Researcher: The target is the sterol carrier protein from Laceyella.

Target sequence: MELIRIFTSMAEKINQDPTGISHLNDVYQLEVTSGIYQVRFADGQAEWAEGNKWEPTCSLQIKDEDLLKLVTGKLGATTAVMMGKLKVKGSIEAALRLQKVLKHYAS

Starting nanobody, numbered sequentially along the chain: DVQLVESGGGLVQAGGSLRLSCAASGFTLSRYWMYWGRQAPGKGREWVSGITSIEGITAYASSVKGRFTISRDNAKNTLYLQMNNLKPEDTALYYCAKIEFTPDFQKRYWGQGTQVTVSS

Modeller: All structures and outcomes here are computed predictions, untested by experiment.

Researcher: The first round is Y35F, in the nanobody's CDR1, where Tyr35 grazes the target's Met82. What happens?

Modeller: Predicted affinity holds steady. Phenylalanine grazes Met82 too, so the hydroxyl seems dispensable. The starting design remains the template, our best so far.

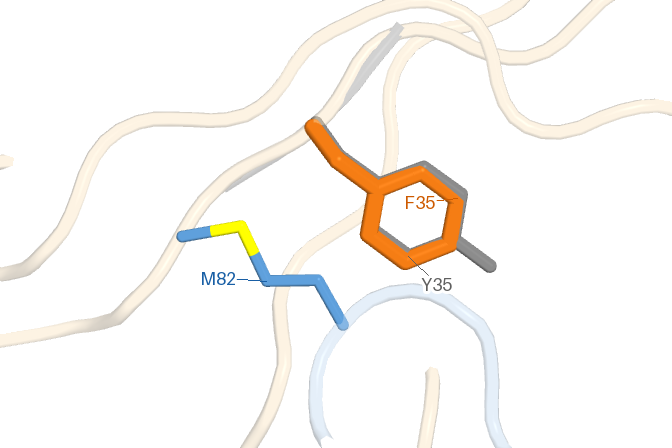
Y35F beside target Met82, with the old side chain gray, the new one orange and target residues blue. Each close-up shows one of several predicted models, with close polar atoms joined by dashes; some don't hold up in repeat predictions, and the text doesn't count them.

Researcher: And Q106W, in CDR3? Gln106 rests against the target's Val88 and hydrogen-bonds to its backbone.

Modeller: Computed binding goes down sharply. No reliable pose emerges; the bulky indole probably cannot fit where a slimmer polar group meets the backbone.

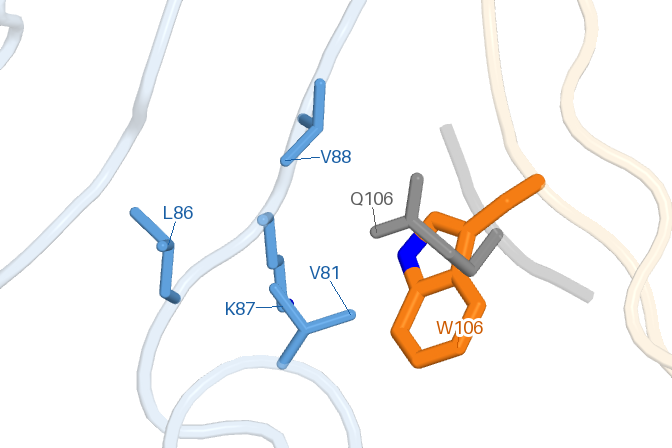
Q106W with target Val81, Leu86, Lys87 and Val88.

Researcher: What about W33R? In CDR1, Trp33 lies against the target's Thr78, Val81, Met82 and Ile92.

Modeller: That is a far poorer predicted binder, and its placement is uncertain. A flexible, charged side chain likely makes a bad substitute for a broad ring on this mostly hydrophobic helical patch.

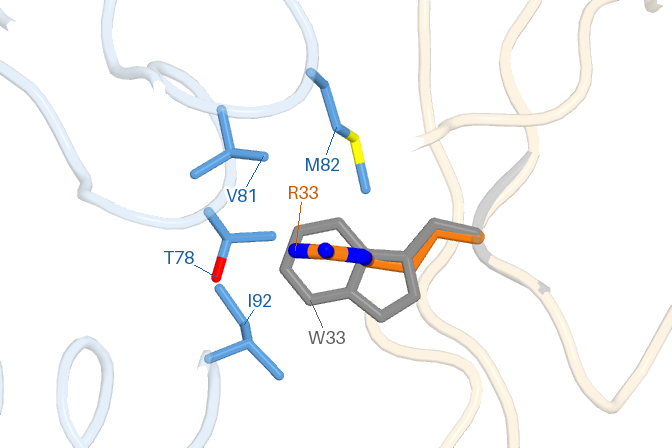
W33R laid onto the earlier design's pose, with target Thr78, Val81, Met82 and Ile92.

Researcher: P103T changes a CDR3 proline whose backbone hydrogen-bonds to that of the target's Gly90.

Modeller: It ranks about level, so the template stays. Threonine only brushes target Lys89 and Gly90, suggesting that neither the proline ring nor that particular bond is essential.

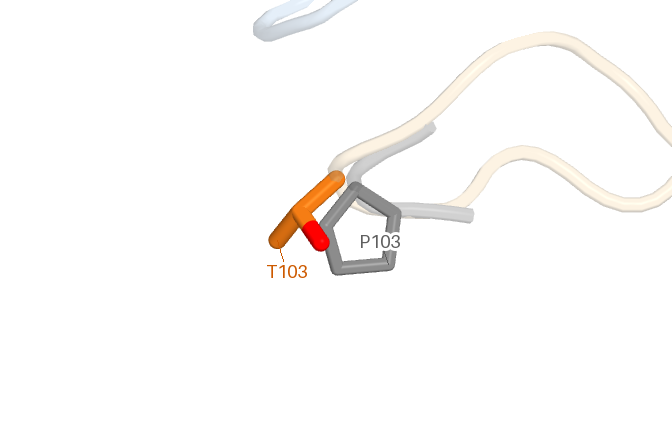
P103T, with no target residue near enough to draw.

Researcher: Next door, Thr102 lightly touches the target's Gly90. What does T102G do?

Modeller: Predicted affinity increases, and this becomes the template. Gly102 takes over from Pro103 in bonding backbone to backbone with target Gly90. The binder's Trp33, Phe101 and Phe105 gain contact with target Leu96, Val88 and Ser59 respectively, while its Gln106 loses packing against Val88. Glycine's backbone freedom may let the loop settle more snugly.

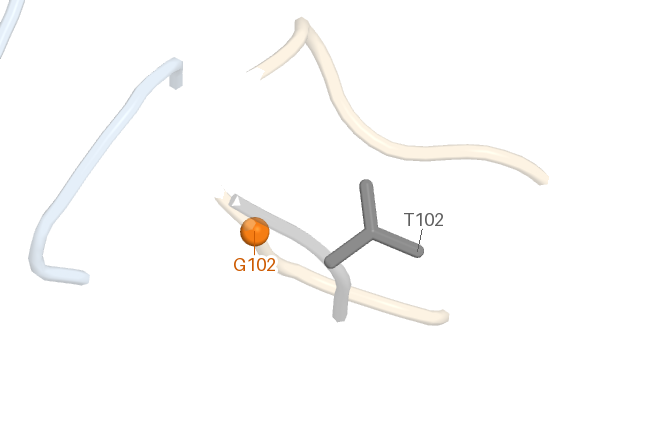
T102G, with no target residue within drawing range.

Researcher: How about R108Y? This CDR3 arginine hydrogen-bonds to the backbone of target Val81 and Met82.

Modeller: Computed binding is essentially unchanged, and the template keeps arginine. Tyrosine retains the bond to Val81, so its hydroxyl may be an adequate donor here.

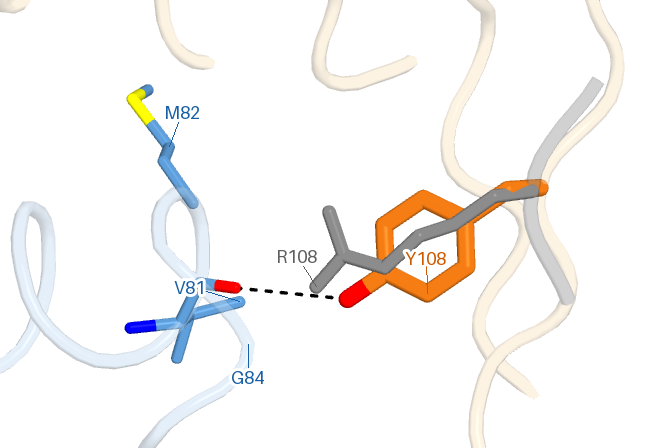
R108Y with target Val81, Met82 and Gly84.

Researcher: In CDR2, Thr52 skims the target's Thr78 and Met82. How does T52D fare?

Modeller: It ranks lower. Aspartate skims the same residues, so contacts don't explain the drop. Placing a charge beside a hydrophobic patch may be costly.

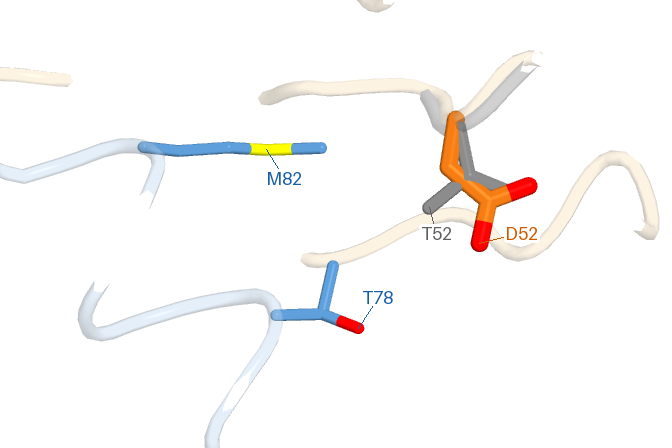
T52D with target Thr78 and Met82.

Researcher: Back in CDR3, D104Y replaces an aspartate that just reaches target Val88 and Lys89.

Modeller: Predicted affinity decreases steeply, with no dependable pose. The aspartate's slight contacts don't account for that; perhaps a large ring disturbs the loop's shape.

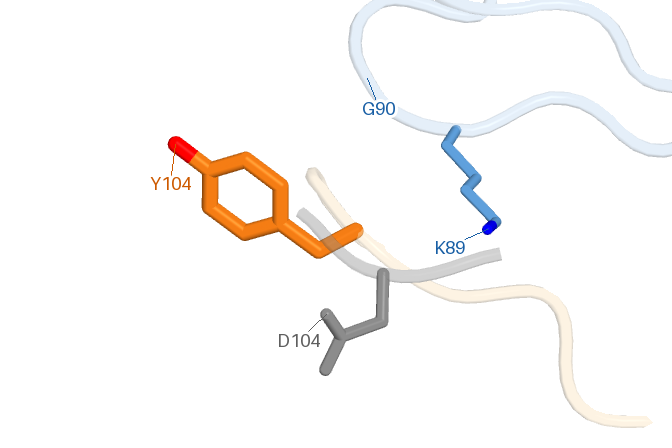
D104Y with target Lys89 and Gly90.

Researcher: And F101W? Phe101, in CDR3, nestles against the target's Val81, Val88 and Ile92.

Modeller: It is predicted to bind much more weakly. Tryptophan keeps Val81 and Ile92 but loses Val88. The binder also loses hydrogen bonds from Gly102 to target Gly90 and from Gln106 to target Leu86, plus Phe105's contact with target Ser59. The larger ring probably pushes the loop out of position.

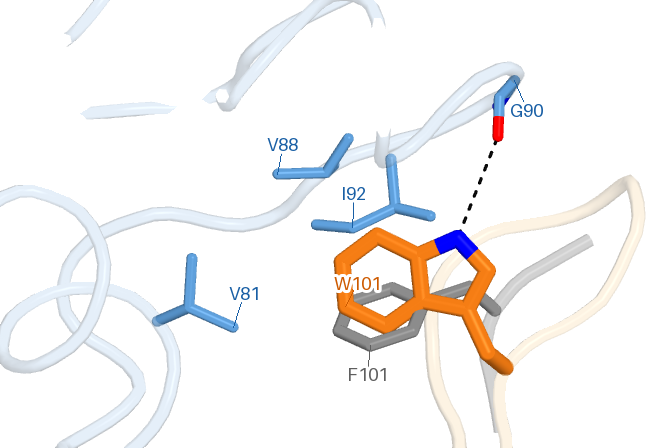
F101W with target Val81, Val88, Gly90 and Ile92.

Researcher: F105W makes the same swap further along CDR3. Phe105 lies across the target's strands, on Ser59, Gln61, Lys87, Val88 and Lys89.

Modeller: Computed binding goes up, and F105W joins T102G in the template. Tryptophan keeps those contacts and adds target Glu31 and Leu60, although binder Gln106 loses its bond to the backbone of target Leu86. The wider ring likely covers more of the strands, including the hydrocarbon stems of the lysines.

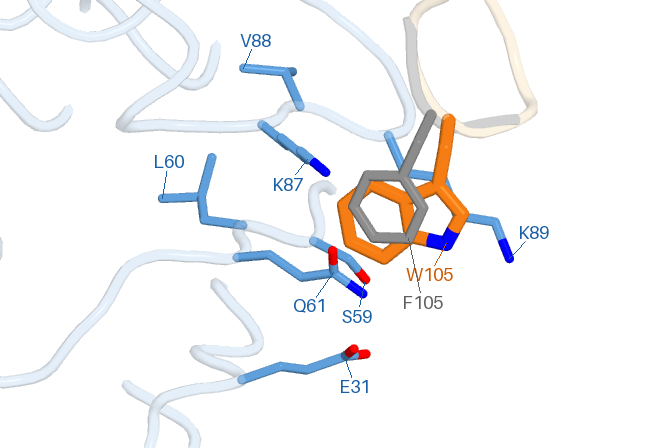
F105W with target Glu31, Ser59, Leu60, Gln61, Lys87, Val88 and Lys89.

Researcher: What of A59W? The binder's Ala59, in CDR2, has glancing contact with target Thr79 and Met82.

Modeller: That ranks far lower. Tryptophan leans on target Thr78 instead, which alone doesn't explain the loss. Its bulk may hinder the binder's fit against the helical patch.

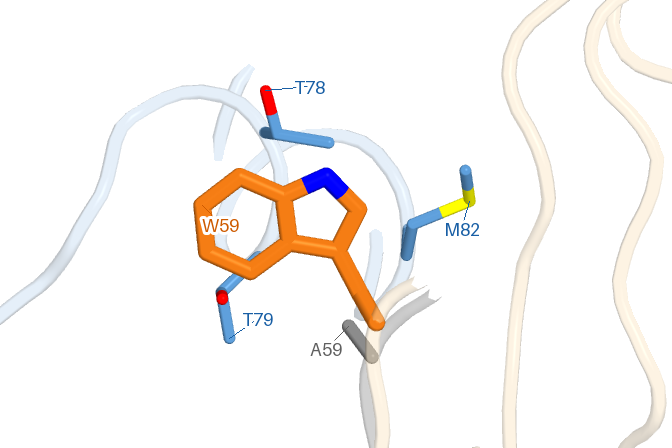
A59W with target Thr78, Thr79 and Met82.

Researcher: In this template, binder Asp104 brushes target Val88, Lys89 and Gly90. What does D104E change?

Modeller: Predicted affinity hardly moves, and aspartate stays. Glutamate makes the same faint contacts, so extra reach with the same charge appears to add nothing.

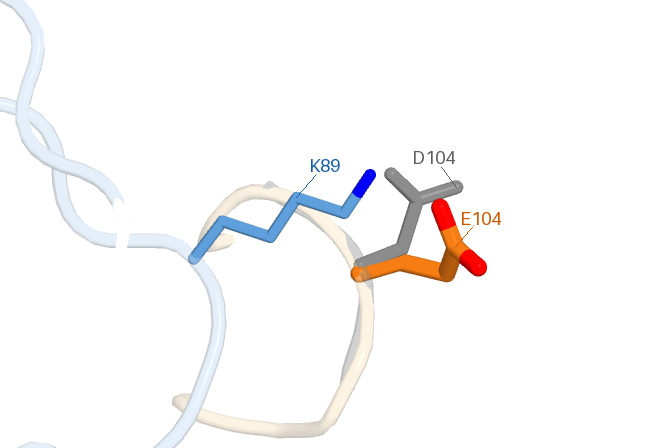
D104E beside target Lys89.

Researcher: I54Y alters a CDR2 residue with no consistent target contact.

Modeller: It is an equivalent predicted binder and isn't carried forward. Tyrosine finds no lasting contact either, presumably because the position lies outside the interface.

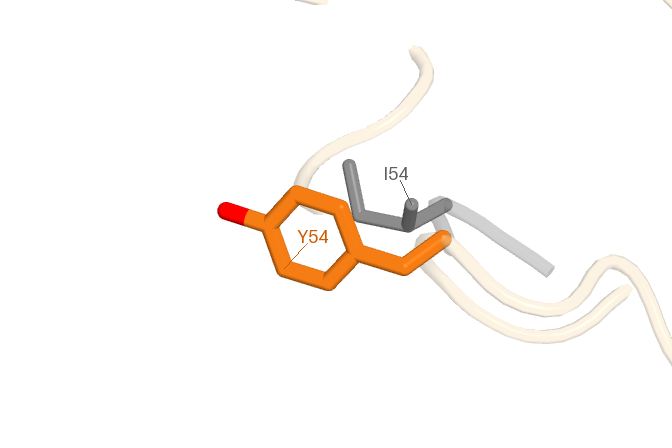
I54Y, with no target residue close enough to show.

Researcher: And D104G, removing the side chain where the binder skims target Val88, Lys89 and Gly90?

Modeller: Computed binding stays about the same, and the template is unchanged. Glycine keeps those light contacts. The charge thus seems unnecessary, pointing to bulk as tyrosine's problem here.

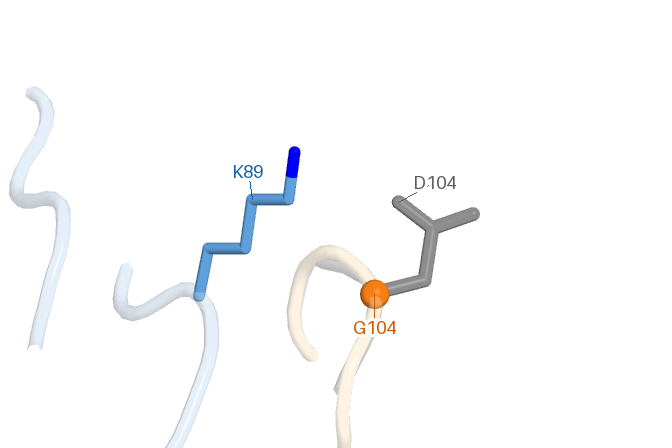
D104G beside target Lys89.

Researcher: What about Q106D? Binder Gln106 now sits against target Lys87 and hydrogen-bonds to the backbone of target Val88 through both its own backbone and its side chain.

Modeller: It is predicted to bind more tightly, and Q106D enters the template. Aspartate makes the same contacts, so they don't explain the gain. A shorter polar side chain may give up less freedom when it bonds.

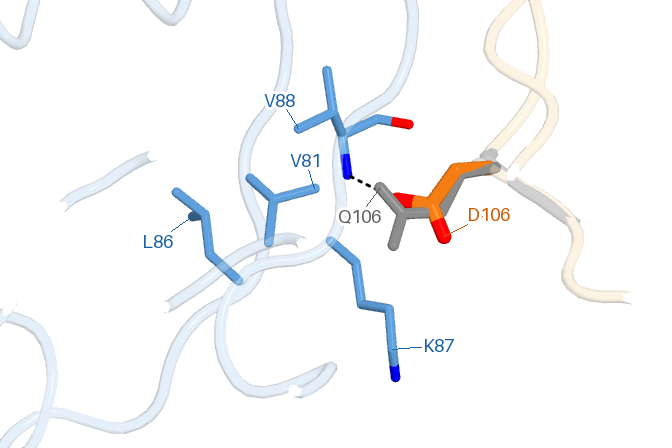
Q106D with target Val81, Leu86, Lys87 and Val88.

Researcher: How does W105H do? The binder's Trp105 covers target Glu31, Ser59 to Gln61, and Lys87 to Lys89.

Modeller: Predicted affinity decreases greatly. Histidine merely grazes Val88 and Lys89; its smaller, more polar ring probably cannot span the strands.

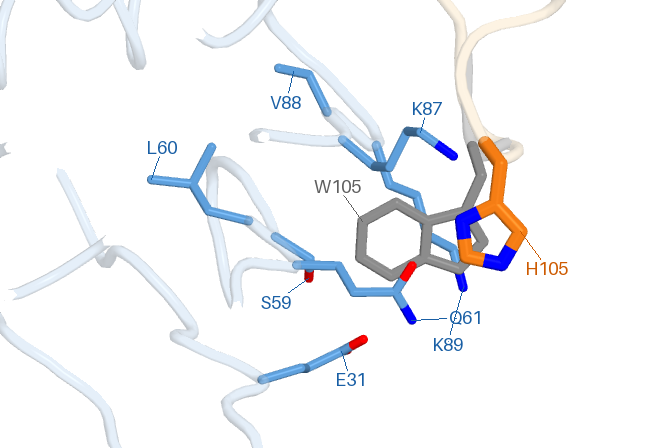
W105H with target Glu31, Ser59, Leu60, Gln61, Lys87, Val88 and Lys89.

Researcher: F101M replaces the binder's ring against target Val81, Val88 and Ile92.

Modeller: The result is a much poorer predicted binder. Methionine holds only Ile92, and binder Trp33 loses target Leu96. Taken with F101W, this suggests that the site needs phenylalanine's shape as well as its hydrophobicity.

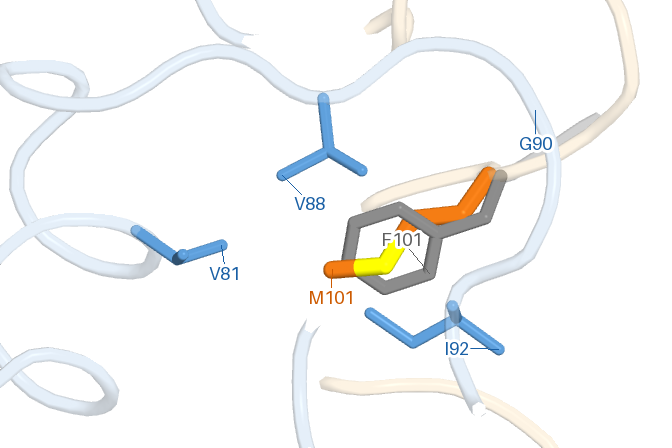
F101M with target Val81, Val88, Gly90 and Ile92.

Researcher: And W105G, which takes the binder's indole off target Glu31, Ser59 to Gln61, and Lys87 to Lys89?

Modeller: Computed binding goes down a long way. Glycine scarcely meets Val88 and Lys89. Binder Ile99 gains contact with target Met82, but binder Asp106 loses target Lys87 and its hydrogen bonds to Val88. The large ring likely also holds its neighbour against the strand.

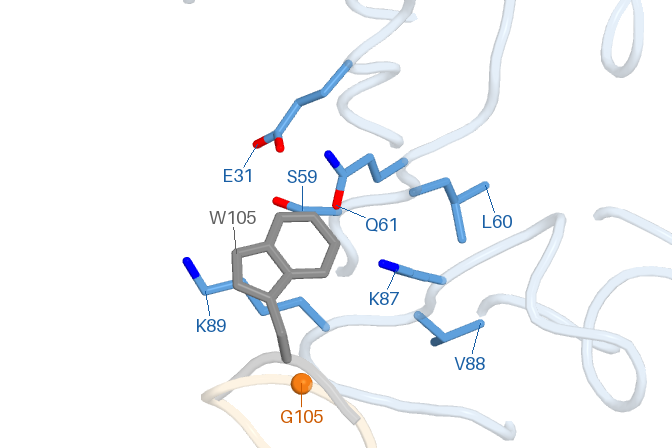
W105G with target Glu31, Ser59, Leu60, Gln61, Lys87, Val88 and Lys89.

Researcher: Which design is best overall?

Modeller: T102G/F105W/Q106D, which ranks far higher than the start and has a confidently predicted interface.

Its sequence: DVQLVESGGGLVQAGGSLRLSCAASGFTLSRYWMYWGRQAPGKGREWVSGITSIEGITAYASSVKGRFTISRDNAKNTLYLQMNNLKPEDTALYYCAKIEFGPDWDKRYWGQGTQVTVSS

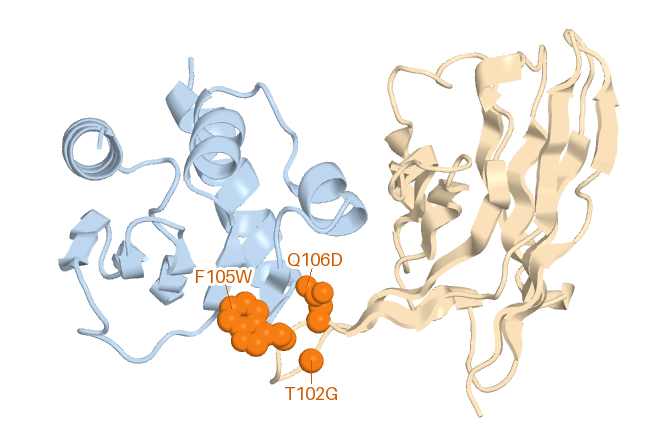
The final complex, with the target pale blue, the binder pale orange and side chains that differ from the start as orange spheres.

Researcher: So what does this target want from a binder?

Modeller: The predictions favor aromatic side chains sized to each site. On the target's helical patch around Met82, the binder uses Trp33 and the framework's Trp47, though the latter is never varied. Binder position 101 prefers phenylalanine against target Val81, Val88 and Ile92, while 105 prefers tryptophan across the strands.

They also favor hydrogen bonds to the target's backbone: a flexible glycine at binder 102 for Gly90, a short, polar aspartate at 106 for Val88, and a donor such as arginine or tyrosine at 108 for Val81.

In the binder, they argue against arginine at 33, aspartate at 52, tryptophan or methionine at 101, small side chains at 105, and bulky rings at 59, 104 or 106.